The target is an ABM domain-containing protein from Kutzneria, possibly a single domain of it.

Target sequence, whose residues carry no prefix: MILTIAEIRVRPGCDEAFVAAHRDGAGRILATPGCRSARLTRSVEDPDRFLVISEWDCPLPHEEHLSGWSAVVGEYLQAPAVVEHHTQVLHHRGEI

Starting antibody Fv, with heavy (H:) and light (L:) chains each numbered sequentially: VH: QVQLVQSGAEVKKPGASVKVSCKASGYNVTSSAMHWVRQAPGQGLEWMGRITFKYGKTKYAPRLQDRVTMTRDTSTSTVYMELSSLRSEDTAVYYCASEKKDDEYWGQGTTVTVSS VL: DVVMTQSPLSLPVTLGQPASISCKSSQSVLDSSGISFLNWFQQRPGQSPRRLIYQASKRAPGVPDRFSGSGSGTDFTLKISRVEAEDVGVYYCLQVGPDYELFGQGTRLEIK

The predicted pose of the binder on its target:
């Protein structure tokens, strides 16, 4: 299982429009074969900085599935995404 | 009316520091970013860095990151750029530029002259 | 190091004729999203710069439609379909990367 972390910078003032458009973009990521989950987080320290965090069954064919995402969110992007792939080493859960 | 008004011209000696201000008015600065761009005489544009108003987050050009500091004062809608350890090659016009959505506004420029 | 190279450095153009300015990056600006983060700016004599184009091909607000941008990856072009007297100035491309931004060296457009 691969965890993909994509750092996204949006154009100043476009943070809420990006979030709204990403609702459709998340569906396009989830529809990609091998995708288990996708979440969007926003930096508390920099509201124009987001992470798309997704889980995958195998090493990614990463460029083709992003064209669908960029079709719906692309106008709001400031800079190229920075993408890293991680394997989970430890996962500790607290009680709710 | 949107305006970016910069502080006045400065003459400095090598090794000194300079602090240029840029005051924004006529729009809501909260979700905007302020860039600094300089232009040496007869030369092209050089991006120096940017700062966001809301939380003061900065990015700097690698060539300058050891010498440049950007800060903002949200109560006065003002951004400051400080360049330390000045050299003669830092002689330039320094511009601030605001970015918000599709809008971009520029200051009038501040001439900084570094001479011995 | 990324290098942004513009050509030509000087561009004399007859009034009313088209003009074309090239910008090349030593490394691709295309990320996995398929978007090129390349801007074009105009600086008229004695004035502050003005953004014309963002994301390689999108016109900034208030920019006349005679200005157009194209290209992707490493090679980009700014075109002016019919040069007017007010178009005299220096034109710069700007690459927007994840951590910093980088201008080309500029192209001086003059009416001959």
């Amino acid at each position: 299982m691969i965890l993909t972390i994509a750092e996204i910078r949006v154009r100043p003032g476009c943070d809420e429009a990006f979030v709204a458009a990403h609702r459709d973009g998340a569906g396009r990521i989830l529809a990609t074969p091998g995708c288990r989950s996708a979440r969007l987080t926003r930096s508390v320290e920099d509201p124009d900085r987001f992470l798309v965090i997704s889980e995958w069954d195998c090493p990614l064919p990463h460029e083709e599935h992003l064209s669908g995402w960029s079709a719906v969110v692309g106008e709001y992007l400031q800079a190229p995404a920075v993408v890293e792939h991680h394997t989970q080493v430890l996962h500790h859960r607290g009680e709710i | 009316q949107v305006q970016l008004v910069q502080s006045g011209a400065e003459v400095k000696k090598p090794g000194a520091s300079v602090k240029v201000s840029c005051k924004a008015s006529g729009y809501n600065v909260t979700s905007s970013a302020m860039h600094w761009v300089r232009q040496a005489p007869g030369q092209g544009l050089e991006w120096m860095g940017r700062i966001t108003f809301k939380y003061g987050k900065t990015k700097y050009a690698p060539r300058l990151q050891d010498r440049v500091t950007m800060t903002r004062d949200t109560s006065t809608s003002t951004v400051y750029m400080e360049l330390s350890s000045l050299r003669s090659e830092d002689t330039a016009v320094y511009y601030c530029a605001s970015e918000k959505k599709d809008d971009e506004y520029w200051g009038q420029g501040t001439t900084v002259t570094v001479s011995s | 190091d990324v290098v942004m190279t513009q050509s030509p450095l000087s561009l004399p153009v007859t009034l009313g004729q088209p003009a074309s300015i090239s910008c090349k990056s030593s490394q691709s600006v295309l990320d996995s999203s398929g978007i090129s983060f390349l801007n074009w700016f105009q600086q008229r004599p004695g004035q502050s710069p003005r953004r014309l184009i963002y994301q390689a091909s999108k016109r900034a607000p208030g920019v006349p439609d005679r200005f157009s941008g194209s290209g992707s990856g490493t090679d980009f072009t700014l075109k002016i379909s019919r040069v007017e007297a007010e178009d005299v100035g220096v034109y710069y491309c700007l690459q927007v990367g994840p951590d910093y931004e980088l201008f080309g060296q500029g192209t001086r457009l003059e009416i001959k």

Every structure and every effect on binding described here is computed, not measured.

Round 1 tries L:D31E + L:S33F, both in CDR-L1. L:D31 rests against P80 and hydrogen-bonds to the A81 backbone, while the backbone of L:S33 bonds to S70. Predicted affinity stays about level, so the starting design remains the running best. L:F33 spreads over E63, L66, W69, S70 and A81, but the longer L:E31 only grazes P80, and the A81 bond passes to L:S32. Gains and losses may cancel.

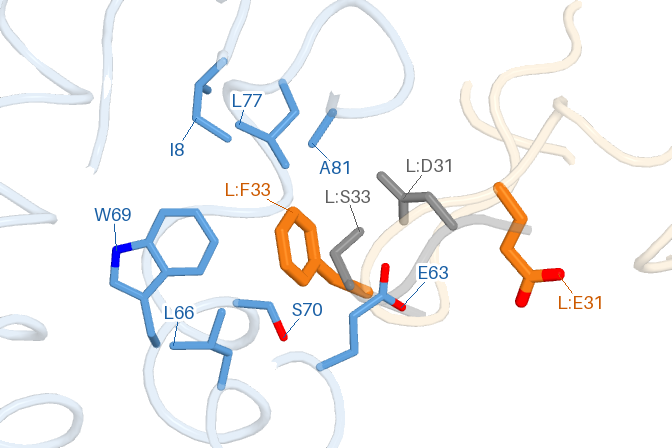
L:S33F and L:D31E near E63, L66, W69, S70 and A81, with old side chains gray, new ones orange and target residues blue. These views use one predicted model apiece and draw its polar contacts as dashes; the text follows the consensus of the predictions, so the two can differ.

Round 2 makes H:D102L + L:S32V. H:D102 in CDR-H3 forms a salt bridge with R11, and L:S32 lies against E63. Predicted affinity increases, and both edits join the running best. H:L102 trades the salt bridge for packing against R11, while L:V32 reaches L66 and V83. The H:K101 bond to R11 goes, as does a like-charge approach between L:R51 and R11. Burying nonpolar surface probably outweighs the lost polar contacts, though neither edit can claim the gain alone.

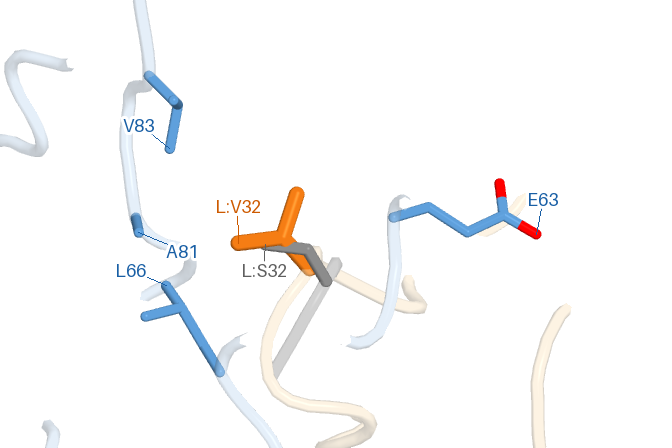
L:S32V beside E63, L66, A81 and V83.

Round 3 combines H:S31G + H:A33L + H:K101Y. In CDR-H1, H:S31 makes a backbone-to-backbone hydrogen bond with G13 and H:A33 touches P12. H:K101 bonds to the P12 backbone and lies along G13 and C14. Predicted affinity decreases sharply, and the complex cannot be modelled reliably. Two bulkier side chains and a flexible glycine may be more than the fit around this target loop can absorb.

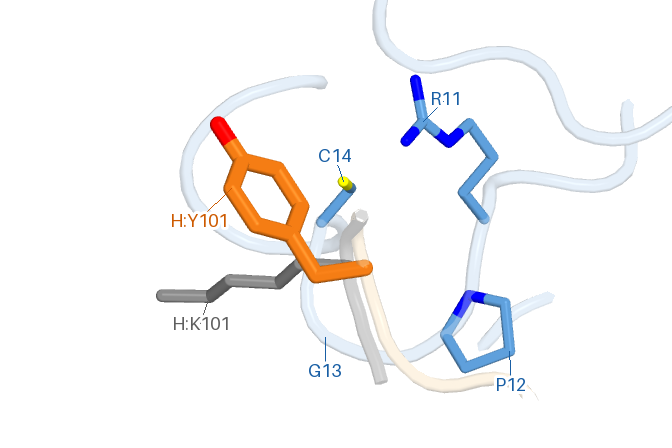
H:K101Y with R11, P12, G13 and C14.

Round 4 tests H:Y55G + L:S33R + L:G97Y. H:Y55 in CDR-H2 covers E45 and P47, L:S33 now touches W69 as well as bonding to S70, and L:G97 in CDR-L3 skims R9, A79 and P80. There is little change in predicted affinity, and the edits are dropped. H:G55 hardly reaches E45, L:R33 keeps only the S70 bond, and L:Y97 stays peripheral. New contacts from H:K54 to P47 and L:V29 to P80 may offset the missing H:Y55 ring.

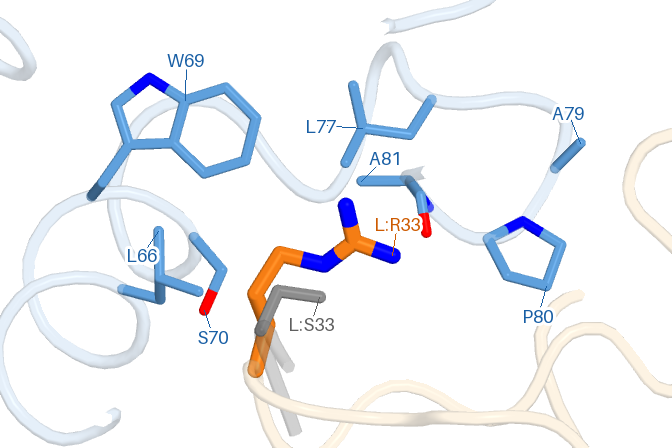
L:S33R near L66, W69, S70 and L77.

Round 5 pairs H:R50K + L:F37Y. H:R50 in CDR-H2 sits close to the like-charged R9, and the L:F37 ring in CDR-L1 lies across L77, Q78, A79 and P80. The result is a large decrease in predicted affinity, with no trustworthy binding geometry. Both edits look conservative, but tyrosine's hydroxyl could be costly to bury there, and lysine cannot reproduce all of arginine's hydrogen bonding.

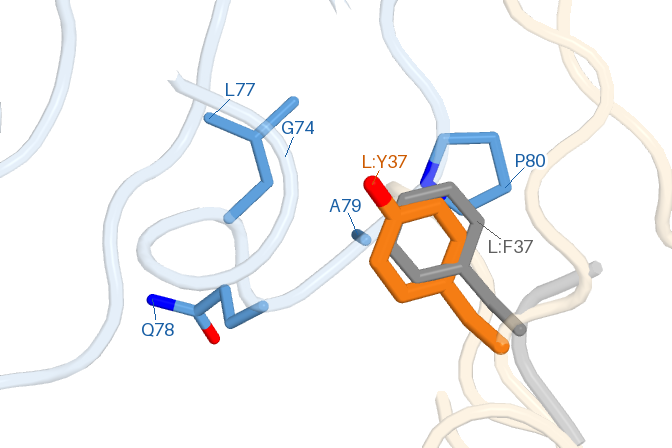
L:F37Y against G74 and the L77 to P80 stretch.

Round 6 brings L:F37V + L:K58R, changing the ring over L77 to P80 and a CDR-L2 lysine that just brushes E75. Predicted affinity decreases steeply, and the binder's placement becomes uncertain. Valine is too short to cover the same surface as phenylalanine, which seems the likelier cause, although the arginine cannot be cleared.

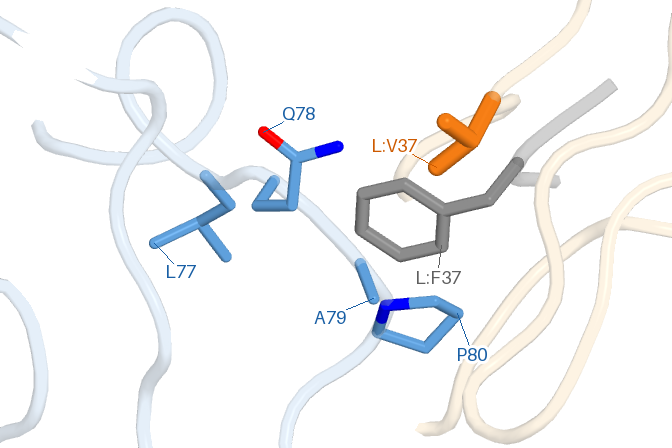
L:F37V facing L77, Q78, A79 and P80.

Round 7 applies H:D103L + L:D31R + L:F37Y. H:D103 has no lasting target contact, whereas L:D31 holds P80 and A81 and L:F37 covers L77 to P80. A large decrease in predicted affinity follows, without a dependable model of the complex. Sharing L:F37Y with round 5 adds suspicion to that hydroxyl, but the charge reversal at L:31 could also disturb this stretch.

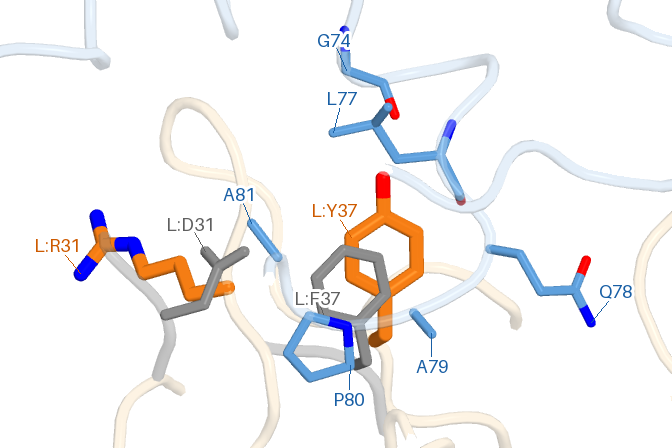
L:F37Y and L:D31R, overlaid on the earlier design's pose, near L77 to A81.

Round 8 tries H:A33L + L:V32S. H:A33 meets P12, and L:V32 nestles against L66 and V83. Predicted affinity decreases. H:L33 reaches Q78 as well as P12, but the H:S31 bond to G13, the H:E99 contact with P12 and the L:Q55 bond to L77 disappear. L:S32 keeps V83 and loses L66. The leucine may wedge neighboring contacts apart, while serine gives up nonpolar burial.

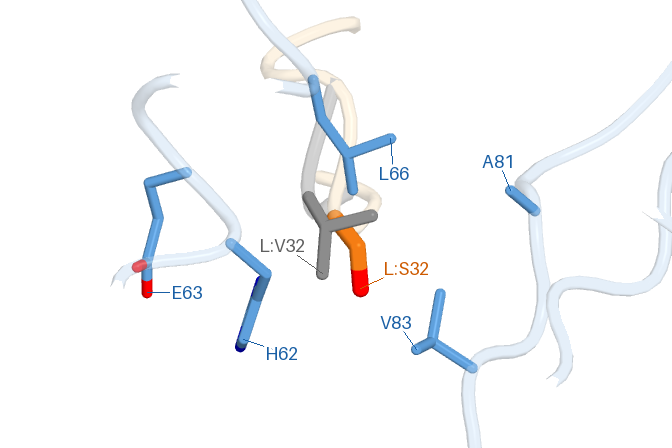
L:V32S near E63, L66, A81 and V83.

Round 9 makes H:K101Y + H:L102R + L:D99N. H:K101 follows P12 to C14, H:L102 leans on R11, and L:D99 in CDR-L3 has no steady target partner. Here predicted affinity decreases. H:Y101 keeps the P12 bond, adds one to R11 and touches C14 and Y76, but leaves G13. H:R102 scarcely meets R11, and L:R51 is again close to that arginine. Crowding positive charge around R11 plausibly contributes.

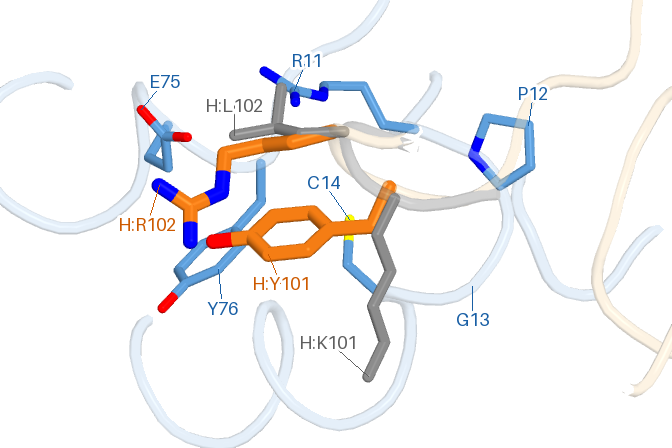
H:K101Y and H:L102R around R11 to C14 and Y76.

Round 10 tests H:K101N + H:L102Q, replacing the lysine along P12 to C14 and the leucine against R11. Predicted affinity decreases by a wide margin. H:N101 retains only the P12 backbone bond, and H:A33 loses P12. H:Q102 still touches R11, but L:R51 moves near that like charge. A new salt bridge from H:E99 to R11 and a bond from H:Y55 to the V44 backbone do not compensate, suggesting that this loop rewards close packing more than added polar contacts.

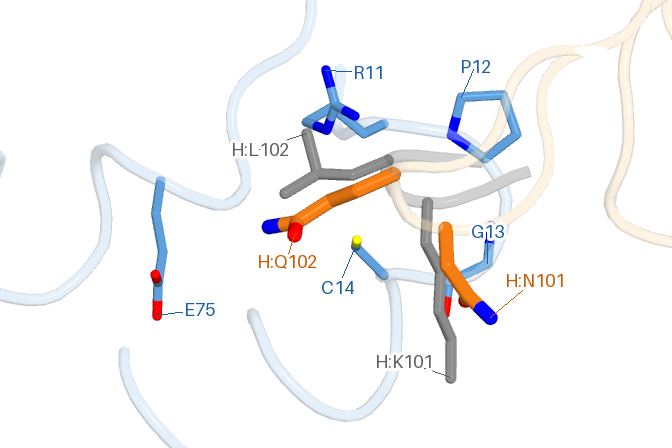
H:K101N and H:L102Q beside R11, P12, G13 and C14.

Round 11 combines H:R50Y + L:G97D. H:R50 lies near R9, and L:G97 lightly touches R9, A79 and P80. The decrease in predicted affinity is large, and no convincing arrangement emerges. Removing an apparent repulsion ought to help, so the known contacts do not explain this. H:R50 may support the binder's own loops, or aspartate may be unwelcome at L:97.

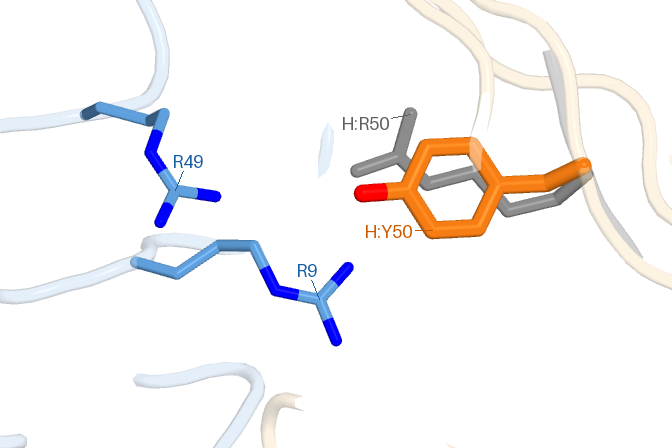
H:R50Y, overlaid on the earlier design's pose, near R9 and R49.

Round 12 pairs L:V32I + L:F37I. L:V32 contacts L66 and V83, and L:F37 spans L77 to P80. Predicted affinity decreases heavily, leaving the docking unresolved. Both positions stay hydrophobic, so shape is the likely issue: branched isoleucine cannot mimic a flat ring at L:37, and its extra carbon might crowd L:32.

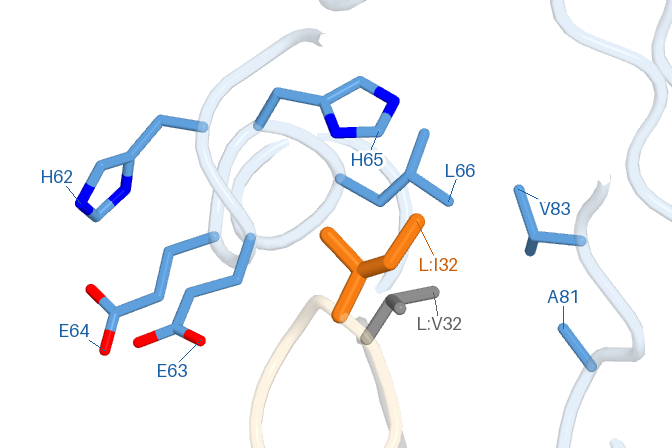
L:V32I, overlaid on the earlier design's pose, near H62 to L66 and V83.

Round 13 applies H:S31M + L:K58L. H:S31 bonds to G13 through its backbone, and L:K58 is at the edge of contact with E75. Again predicted affinity decreases greatly, and the model cannot place the binder with confidence. Such modest contacts do not readily account for this, though both edits put greasy side chains at probably exposed sites.

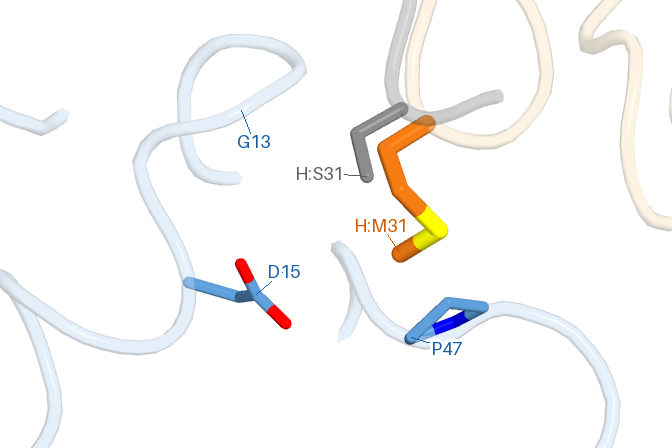
H:S31M, overlaid on the earlier design's pose, near G13, D15 and P47.

Round 14 brings H:T52K + L:S33T. H:T52 in CDR-H2 makes no steady target contact, while L:S33 touches W69 and bonds to S70. Predicted affinity increases, making this the running best. H:K52 forms salt bridges with D46 and D48, despite lying near R9, and L:T33 preserves the serine's contacts. L:V32 slips off V83. Pairing a long positive side chain with the acidic loop is the likeliest source of the gain, though it is not tested alone.

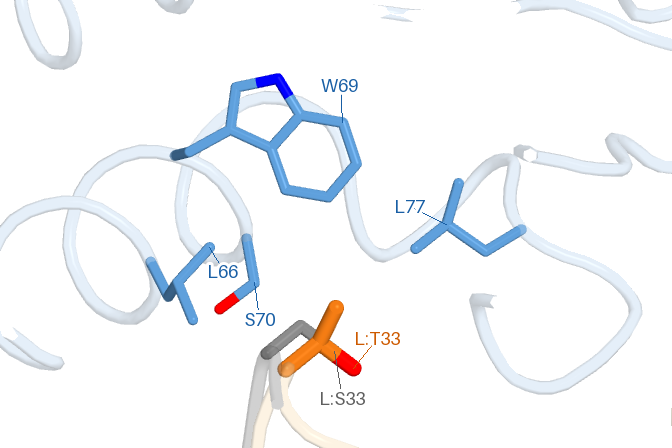
L:S33T near L66, W69, S70 and L77.

Round 15 tries H:L102A + L:V32D + L:F37I. H:L102 rests on R11, L:V32 on L66, and L:F37 on L77 to P80. Predicted affinity shows a large decrease, with no reliable pose. The edits shorten one nonpolar contact, put a charge against another and remove the ring, so any of them could be responsible.

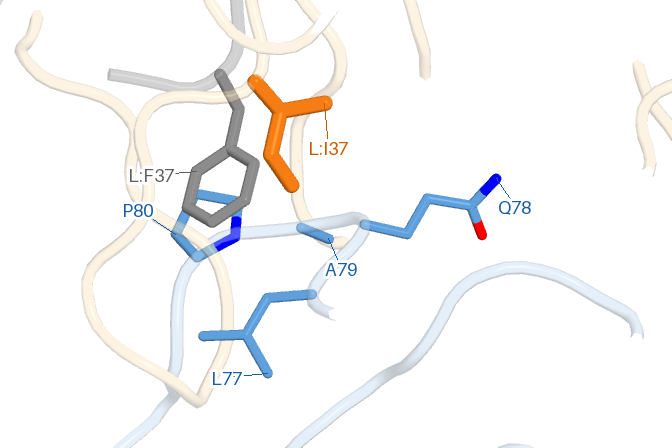
L:F37I, overlaid on the earlier design's pose, facing L77 to P80.

Round 16 makes H:S31A + L:D31R + L:E101S. H:S31 bonds to G13, L:D31 touches P80 and bonds to the A81 backbone, and L:E101 in CDR-L3 has no persistent target contact. Predicted affinity decreases. H:A31 keeps the G13 bond and L:S101 stays uninvolved, but L:R31 retains only P80. Arginine cannot accept a hydrogen bond as aspartate does, which may explain the lost link to A81 and some of the decline.

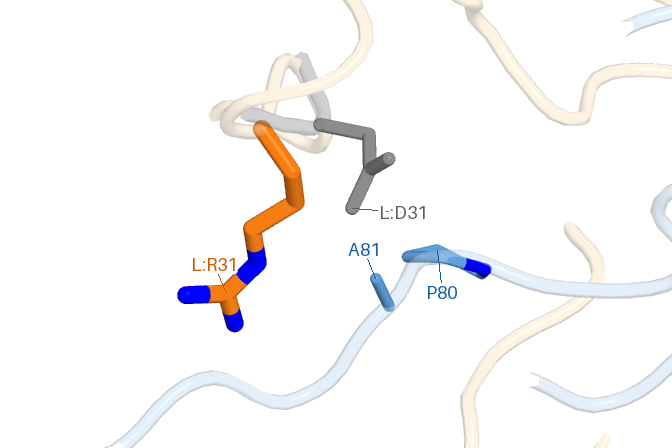
L:D31R beside P80 and A81.

Round 17 tests H:S31D + H:K100L + L:G97F. H:S31 has its G13 backbone bond, H:K100 in CDR-H3 grazes P12, and L:G97 skims A79 and P80. Predicted affinity increases, and all three edits are carried forward. H:D31 gives up the G13 bond, and both it and H:L100 only brush P12 and G13, while L:F97 stays marginal. These contacts do not explain the gain, which might come from loop shape or overall charge.

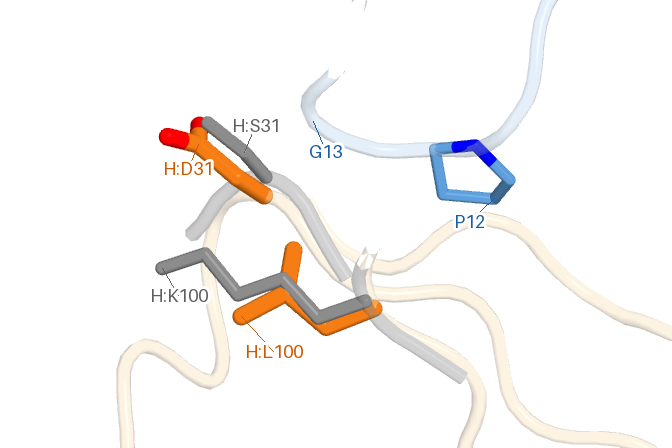
H:S31D and H:K100L near P12 and G13.

The round 17 design is the overall best, with a confidently modelled interface and predicted affinity far above the start. It carries H:S31D + H:T52K + H:K100L + H:D102L + L:S32V + L:S33T + L:G97F.

Final sequence: VH: QVQLVQSGAEVKKPGASVKVSCKASGYNVTDSAMHWVRQAPGQGLEWMGRIKFKYGKTKYAPRLQDRVTMTRDTSTSTVYMELSSLRSEDTAVYYCASELKLDEYWGQGTTVTVSS VL: DVVMTQSPLSLPVTLGQPASISCKSSQSVLDVTGISFLNWFQQRPGQSPRRLIYQASKRAPGVPDRFSGSGSGTDFTLKISRVEAEDVGVYYCLQVFPDYELFGQGTRLEIK

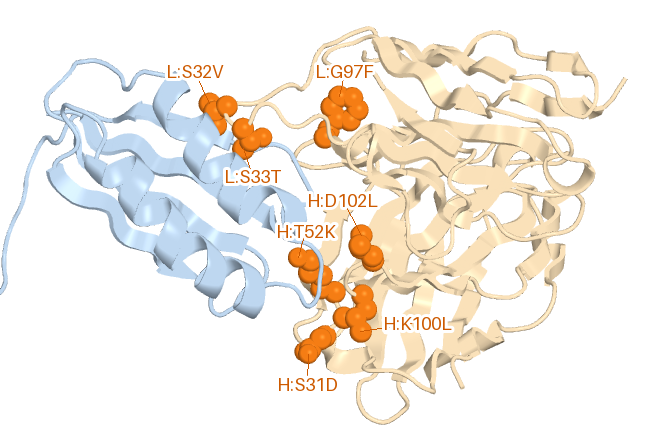
The final complex, with the target pale blue, the binder pale orange and side chains that differ from the start as orange spheres.

The predictions favor a binder that covers L77 to V83 with closely fitting, largely nonpolar side chains. Phenylalanine at L:37 looks central, since every variant with tyrosine, valine or isoleucine there fares far worse, albeit always alongside other edits. Around it, L:V96 and L:P98 meet A79, P80 and V82, L:D31 and L:Q55 bond to the target backbone, and a compact hydrophobe at L:32 fits L66 and V83. L:33 appears more tolerant.

At R11 to C14, the predictions favor a small H:A33, the long chain of H:K101 and leucine at H:102, with H:E99 bonding to Q78. Positive charge suits the acidic sites, with H:K52 at D46 and D48 and L:K58 at E75. The changes to avoid, on this computed evidence, are losing or hydroxylating the L:F37 ring, adding bulk at H:33, placing arginine at L:31 or H:102, and making L:32 polar. H:R50 is also safer kept despite its closeness to R9, as both variants replacing it show large decreases in predicted affinity.